Designing a minibinder against hydrogenase 3 maturation protease

A phenylalanine on a loop of hydrogenase 3 maturation protease, followed in the chain by two tyrosines, marks the site approached by this 63-residue minibinder. All structures and binding outcomes here are computational estimates, and none has been measured.

Target sequence: MPDFTSRYALLCVGNSMMGDDGAGPRLAELCAEQPLAGWTVVDGGAAPENDIGFLRELQPQHLVIVDATDMGLAPGEMRIIDEKDIGEMFMMTTHNLPLTYLMQQLREDIPQITFVGIQPDVVAFYYPMSAVVEQAVCCIHQRLPDLEIGLGIALFQAESG

Starting binder: PPIEGLTPILEFRVDNVLIFIYKLKSGNYLATAYNEEHIEDGPLELDEEEYKEYHEIVEEALQ

Here is the predicted structure of the unmutated complex.
């Protein structure tokens, strides 16, 4: 049964068999091992669109989405990505479903949605996750309880060409 | 190429599976696999043995 009293939800996106694309699933594992009070954690895997209905019914006050995102940064860098910039981002793990579509479907029932991107190093068949991405995942896990104060993660700023 | 805005650096076939290799903005690689007749269906769901097999094939191709 979903926990309809949870104030916060975390949607972890990615494929654990694809190197650094496993960042989201790894975060879900950490949360299973060390649960976050007041959070409902969803391991959306490679098909997060299948969790839209559940998340809309849950109606958390704040949804955080974590996914590996090619931002042109050094591996392991983290950024909060504004919805307007997501259409320019490479989506690593969904079945060509734009992340903007996911967010648009959820926005009607969820007042705050924060997307955190983690810059991957290698996204390839059966690679291990890199140490620097593992560290970023652990960092997010430690910061999530302090969401209302702030995650301490910079906003992504697209460069003008 | 099935990812909009990216040009694969390598493209090859294993049976009926098309594999595309892209270079990430960070300079490292992204590998994807599709059914050659249904690329629009998105990346294939693979089992663990297929991931291991394609890992070896891609590693040889990038040599």
């Amino acid at each position: 049964m979903p926990d309809f009293t949870s104030r916060y939800a975390l949607l972890c996106v990615g494929n654990s068999m694809m190197g650094d694309d496993g960042a989201g699933p790894r975060l879900a594992e950490l949360c299973a091992e060390q649960p976050l009070a007041g959070w409902t954690v969803v391991d959306g895997g490679a098909a997060p669109e299948n969790d839209i209905g559940f998340l809309r019914e849950l109606q958390p006050q704040h949804l955080v989405i974590v996914d590996a995102t090619d931002m042109g940064l050094a591996p392991g860098e983290m950024r909060i990505i504004d919805e307007k910039d997501i259409g320019e981002m490479f989506m690593m793990t969904t079945h060509n479903l734009p992340l903007t579509y996911l967010m648009q479907q959820l926005r009607e029932d969820i007042p705050q949605i924060t997307f955190v991107g983690i810059q991957p190093d290698v996204v390839a068949f059966y690679y291990p996750m890199s140490a620097v991405v593992e560290q970023a995942v652990c960092c997010i896990h430690q910061r999530l309880p302090d969401l209302e104060i702030g995650l301490g993660i910079a906003l992504f700023q697209a460069e003008s060409g | 190429p099935p990812i909009e805005g990216l040009t694969p650096i390598l493209e090859f076939r294993v049976d009926n599976v098309l594999i595309f290799i892209y270079k990430l903005k960070s300079g490292n690689y992204l590998a994807t696999a599709y059914n050659e007749e249904h690329i629009e269906d998105g990346p294939l769901e693979l089992d663990e043995e297929e991931y291991k097999e394609y890992h070896e094939i891609v590693e040889e191709a990038l040599q």

The binder's third strand pairs with the target backbone at V123, while its helix lies against target F125, Y126 and Y127. Each candidate mutates the working design, the best binder so far, and is compared with it. Mutations always refer to the binder.

1. Q: Y29 pairs its backbone with target V123, and T32, on the same strand, grazes target F125. What do Y29E and T32L do?

A: Predicted affinity falls, and the starting binder remains the working design. No reliable pose emerges. Backbone pairing needs no particular side chain, so the old contacts do not explain the loss.

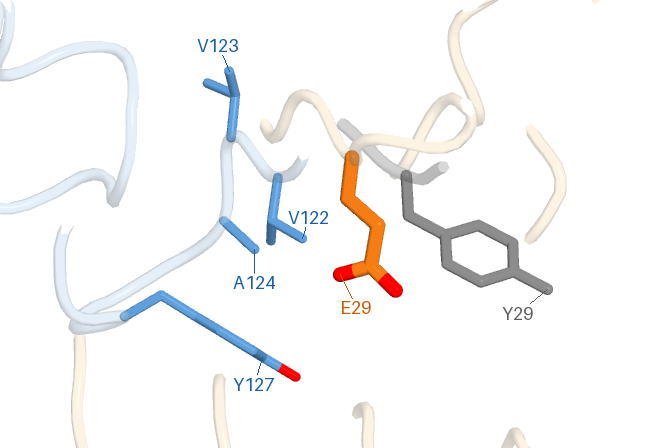
Y29E overlaid on the earlier pose near target V122, V123, A124 and Y127, with the old side chain gray, the new one orange and target residues blue. In every panel, a dashed line is a polar contact in that particular model; the text follows the consensus of the predictions, so the two can differ.

2. Q: Loop residues E4 and I39 have no steady target contact, and T32 grazes F125. How does E4P with T32L and I39P fare?

A: It is expected to be a much weaker binder and is dropped. Its placement is uncertain. Proline restricts the backbone and could distort a loop, but no single mutation can be blamed.

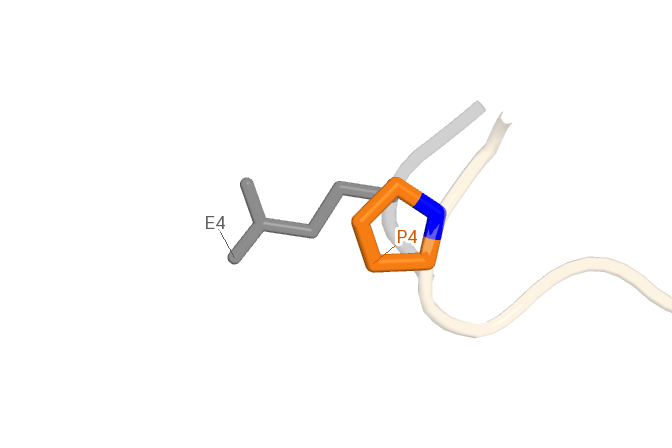
E4P overlaid on the earlier pose, with no target residue close enough to draw.

3. Q: On the helix, E48 contacts target M17 and hydrogen-bonds to Y126. H55 hydrogen-bonds to the target's F125 backbone and rests against F125, Y126 and Y127. What follows from E48V and H55S?

A: The pair is predicted to weaken binding sharply and is discarded. The model cannot settle on a pose. Both side chains shrink, probably leaving the aromatic patch poorly covered.

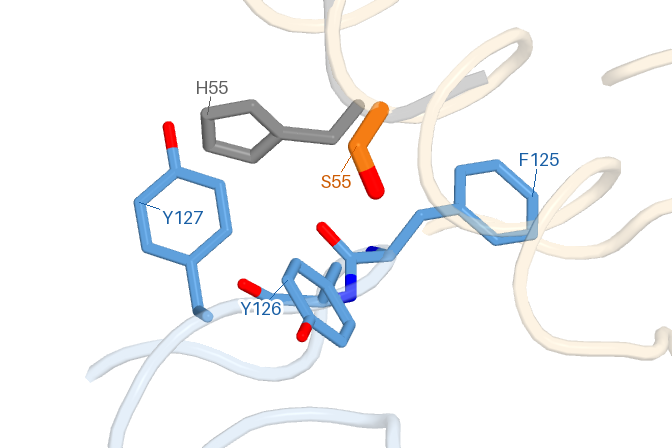
H55S overlaid on the earlier pose beside target F125, Y126 and Y127.

4. Q: Loop residue L6 leans on target F90, strand residue I19 brushes F125, and loop residue E40 brushes N96. What about L6F, I19W and E40N?

A: The candidate underperforms in silico and is set aside. Without a dependable pose, crowding by the larger aromatic rings is only a guess.

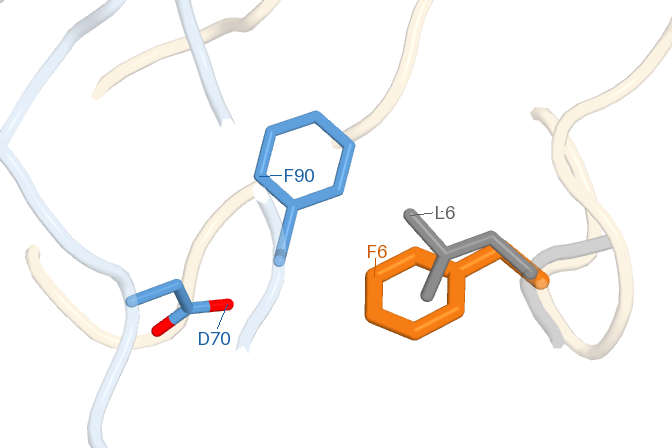
L6F overlaid on the earlier pose near target D70 and F90.

5. Q: I3 in a loop, A33 on the third strand and K52 on the helix touch target F90, F125 and Y126, respectively. How do I3V, A33F and K52E compare?

A: Predicted affinity is far lower, so none is kept. No clear complex is modelled. A ring at 33 may compete for the space F125 occupies, though the shortened residue 3 or the charge reversal at 52 could also matter.

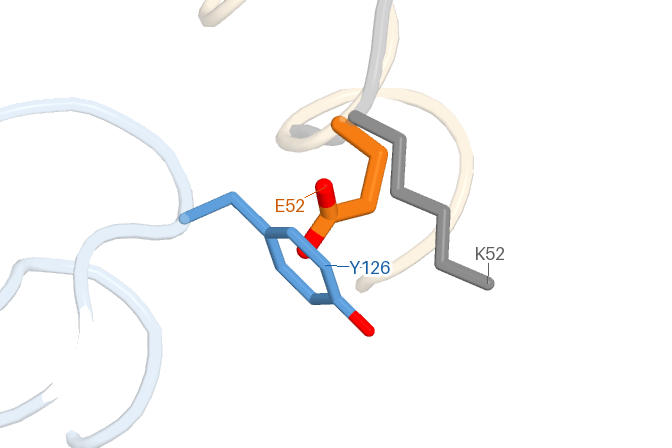
K52E overlaid on the earlier pose beside target Y126.

6. Q: Strand residue N28 hydrogen-bonds to target D121, and E48 to Y126. Helix residue Y51 hydrogen-bonds to target N15 and nestles among M17, M18, F125 and Y126. What do N28R, E48L and Y51I yield?

A: A weaker binder is expected, and the working design stands. The pose is unreliable. Arginine might complement D121, but leucine and isoleucine cannot supply the side-chain hydrogen bonds made at 48 and 51.

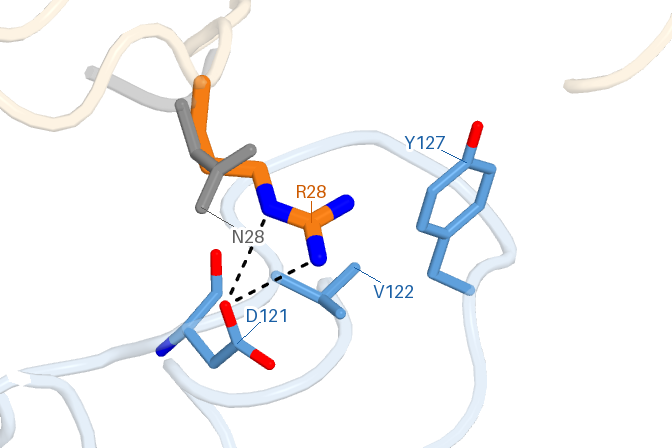
N28R near target D121, V122 and Y127.

7. Q: T32 grazes target F125, while Y51 reaches from N15 to Y126. What happens with T32W and Y51T?

A: Predicted affinity falls steeply, and the pair is rejected. No trustworthy pose results. Threonine retains a hydroxyl but probably lacks tyrosine's reach and packing surface, and tryptophan may be too bulky at 32.

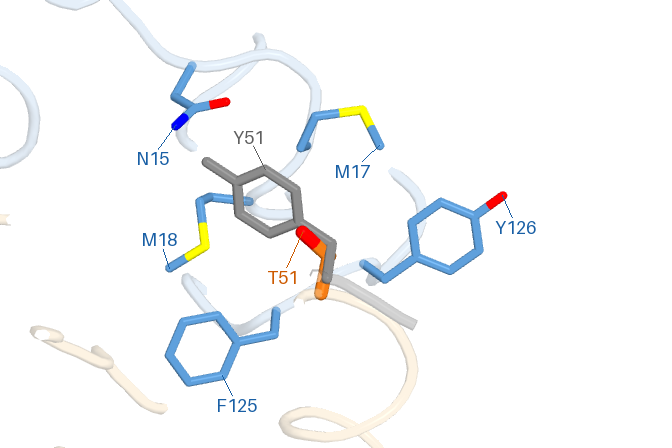
Y51T overlaid on the earlier pose among target N15, M17, M18, F125 and Y126.

8. Q: Y29 pairs with target V123, and loop residue E45 has no lasting contact. How do Y29M and E45Q perform?

A: They underperform badly in silico and are not retained. The binder's position is unresolved, and the earlier contacts offer no explanation.

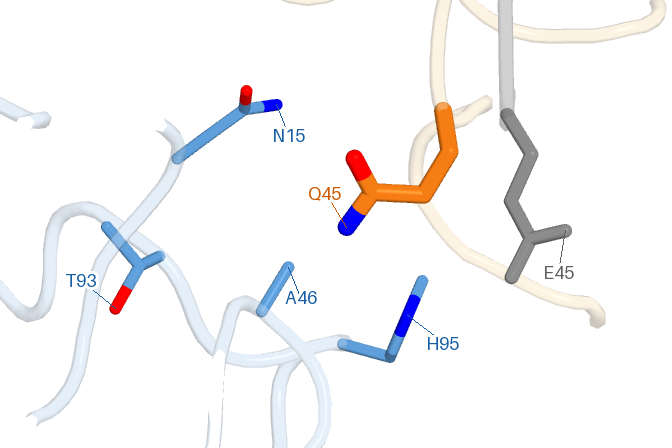
E45Q overlaid on the earlier pose near target N15, A46, T93 and H95.

9. Q: N28 hydrogen-bonds to the side chain and backbone of target D121 and touches V122, while Y29 pairs with V123. What comes of N28S and Y29E?

A: The pair is predicted to strengthen binding greatly and enters the working design. S28 hydrogen-bonds to target Q119 and the P120 backbone, and E29 pairs its backbone with both D121 and V123. Binder S26 now hydrogen-bonds to target D70 and Q119 and touches G72, while binder K25 releases D70 and L6 leaves F90. The smaller serine may let the strand settle closer and extend its pairing. Y29E also appeared in candidate 1, so its effect may depend on its companion mutation.

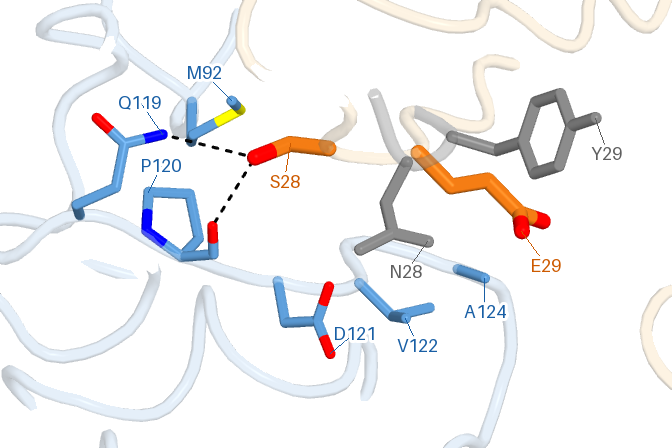
N28S and Y29E near target Q119, P120, D121 and V122.

10. Q: T32 grazes target F125, and helix residue E59 packs and hydrogen-bonds with Y127. What is the effect of T32L and E59K?

A: Predicted affinity is essentially unchanged, and neither is adopted. L32 only skims target T94 and F125, and K59 has no steady contact. The hydrogen bond to Y127 appears dispensable.

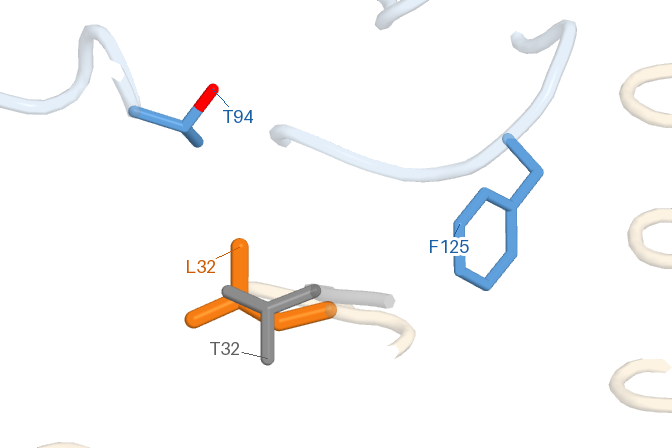
T32L beside target T94 and F125.

11. Q: Loop residue S26 hydrogen-bonds to target D70 and Q119, and A33 sits against F125. Where do S26F and A33L lead?

A: A far weaker binder is expected, so both are discarded. No convincing pose is found. Phenylalanine cannot make serine's side-chain hydrogen bonds, and leucine may crowd F125, as suspected for A33F.

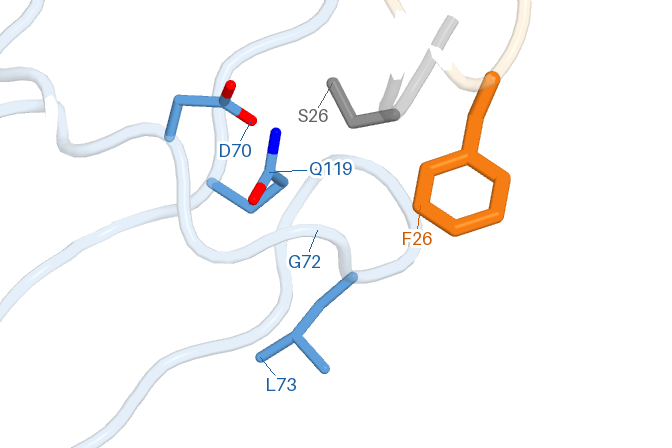
S26F overlaid on the earlier pose near target D70, G72, L73 and Q119.

12. Q: E4 has no steady contact, and E59 bonds to target Y127. What do E4P and E59K do together?

A: Predicted affinity holds about level, and the working design stays. Neither new residue engages the target steadily. Proline seems tolerated at 4, which shifts suspicion in candidate 2 toward I39P.

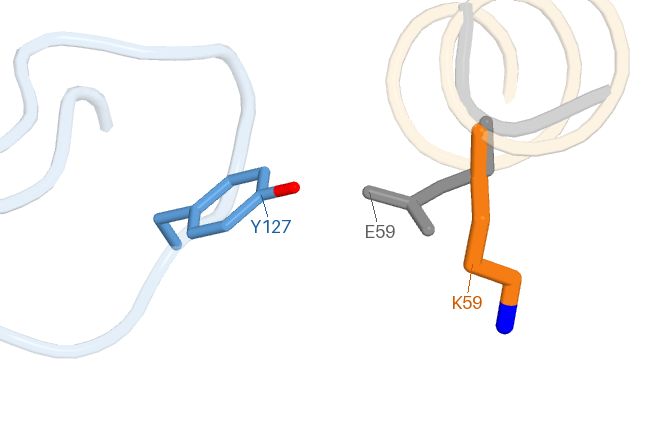
E59K beside target Y127.

13. Q: T32 brushes target F125, and loop residue L46 packs against it. How do T32I and L46I fare?

A: Predicted affinity is much lower, and they are dropped. The pose is uncertain. Isoleucine branches nearer the backbone than leucine, which may spoil the fit around F125, although neither mutation is tested alone.

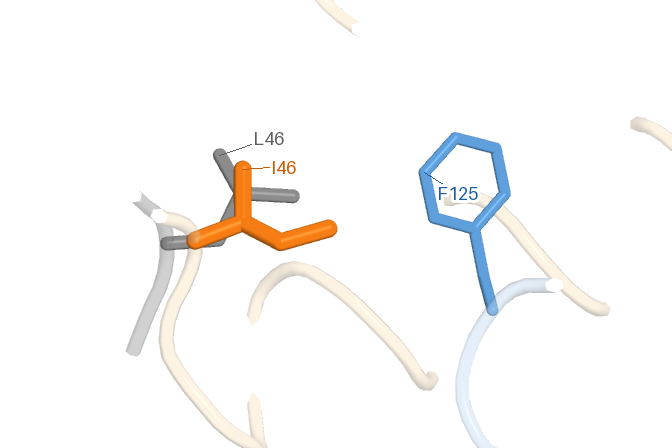
L46I overlaid on the earlier pose beside target F125.

14. Q: S28 hydrogen-bonds to target Q119 and P120, and E59 to Y127. What results from S28N and E59Q?

A: The candidate underperforms heavily in silico and is rejected, with no dependable pose. Since 59 tolerates lysine, the return to asparagine at 28 is the likelier cause, perhaps because it cannot fit where serine does.

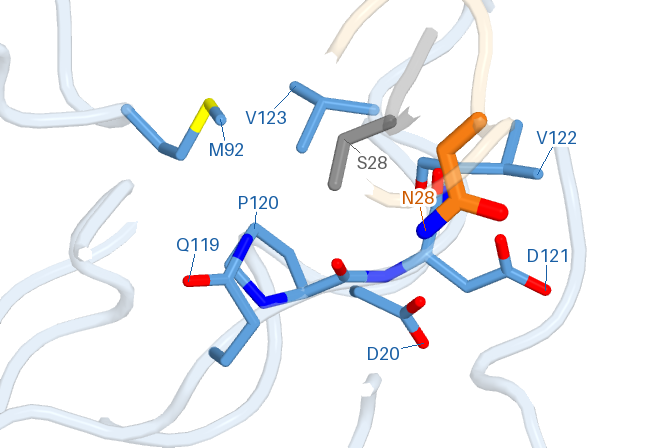
S28N overlaid on the earlier pose near target Q119, P120, D121 and V122.

15. Q: E48 touches target M17 and hydrogen-bonds to Y126, while E59 bonds to Y127. What do the charge reversals E48K and E59K bring?

A: Predicted affinity barely moves, so they are not carried forward. K48 loses the hydrogen bond but still rests on M17 and Y126, and K59 makes no steady contact. A long side chain may matter more than charge at 48.

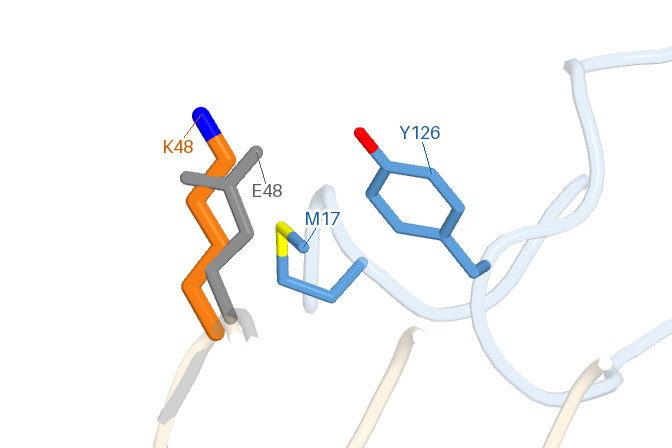
E48K beside target M17 and Y126.

16. Q: S26 bonds to target D70 and Q119, E29 pairs with D121 and V123, and H55 bonds to the F125 backbone. How do S26Q, E29N and H55W compare?

A: They are predicted to weaken binding greatly and are set aside. No firm pose emerges. Glutamine and tryptophan can both hydrogen-bond but may be too large here, and asparagine tends to suit strands poorly.

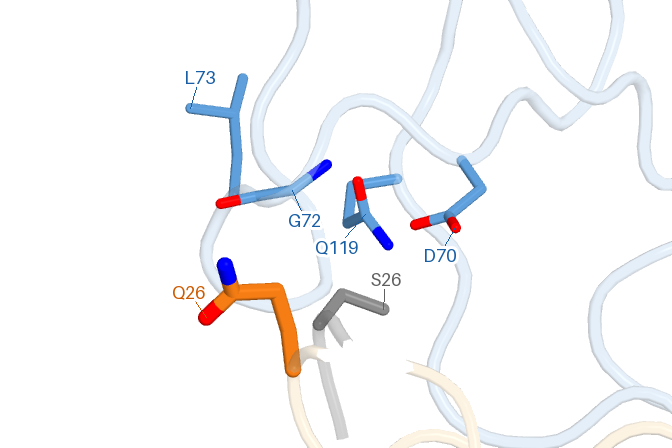
S26Q overlaid on the earlier pose near target D70, G72, L73 and Q119.

17. Q: F12, on the first strand, has no steady target contact. T32 grazes target F125, and E59 bonds to Y127. What do F12H, T32L and E59K produce?

A: Predicted affinity rises markedly, and all three join the working design. L32 now rests on target T93, K59 grazes Y127, and binder L62 gains contact with Y127, while binder E48 loses its packing against Y126. Candidate 10 differs only in lacking F12H, so that mutation makes the difference in this background. H12 has no steady target contact either, so it may act indirectly, through the binder's own packing.

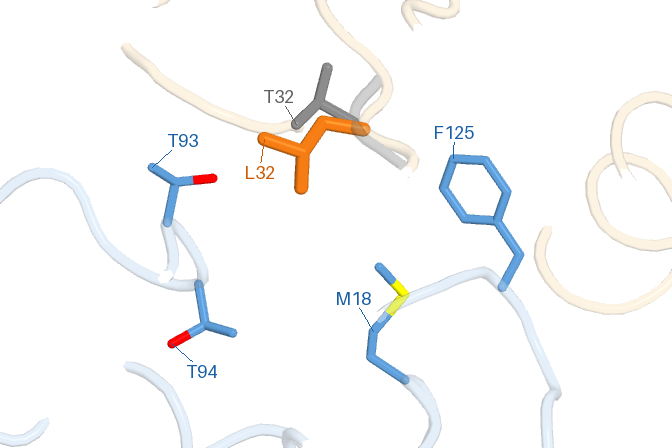
T32L near target M18, T93, T94 and F125.

18. Q: In the binder's loops, E40 has no steady contact, P43 skims target T93 and N96, and L62 rests on Y127. What follows from E40V, P43K and L62A?

A: The candidate is expected to be a much weaker binder and is dropped. It adopts a different pose, in which none of the new residues holds a target contact. Losing leucine's cover over Y127 or proline's loop rigidity could contribute.

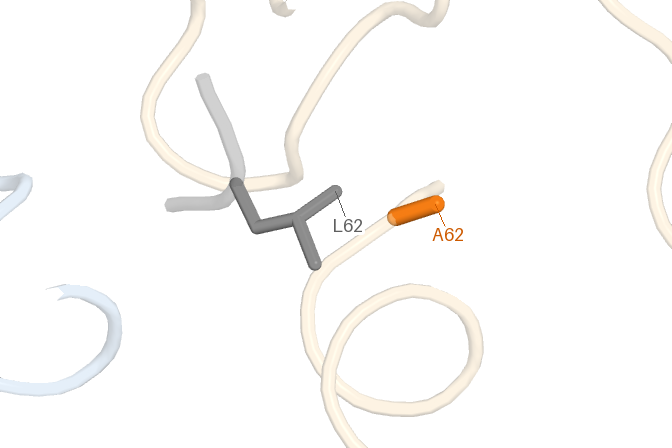
L62A with the old binder overlaid on the new pose, and no target residue close enough to draw.

The best design overall is candidate 17, carrying F12H, N28S, Y29E, T32L and E59K. It is expected to be a far stronger binder than the start, and its interface is modelled with confidence.

Final binder: PPIEGLTPILEHRVDNVLIFIYKLKSGSELALAYNEEHIEDGPLELDEEEYKEYHEIVKEALQ

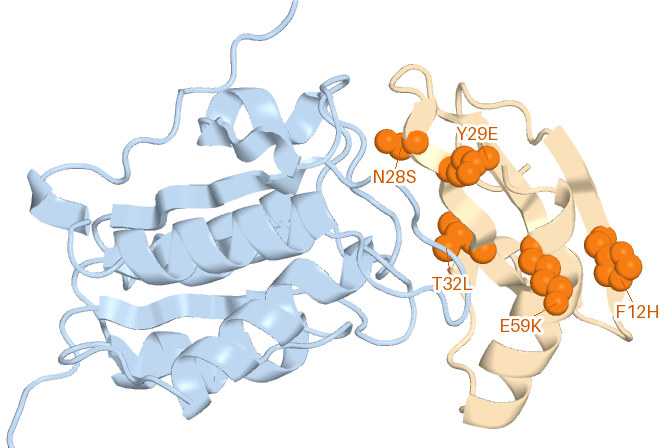
The whole final complex, with the target pale blue, the binder pale orange and side chains that differ from the start as orange spheres.

The predictions favor a binder that pairs a strand with the target backbone at D121 and V123, through binder positions 29 and 31. Beside that strand they favor small polar side chains, with serines at 26 and 28 hydrogen-bonding to target D70, Q119 and P120.

Target F125 is best served by a snug, largely hydrophobic surround of binder I19, A31, A33, L46, Y54 and V58. Binder Y51 and H55 add rings that also hydrogen-bond, to target N15 and the F125 backbone. Aliphatic side chains at 3, 24, 30 and 32 cover the patch formed by target F90, M92 and T93, and leucine at 62 covers Y127. Positions 48 and 59 accept either glutamate or lysine, and histidine is preferred to phenylalanine at 12 in the final design, despite lying outside the interface.

The predictions disfavor larger residues at 26, 28 and 33, smaller ones at 51 and 62, and the replacements tried at 46 and 55. Each came alongside other mutations, so these cautions are inferences.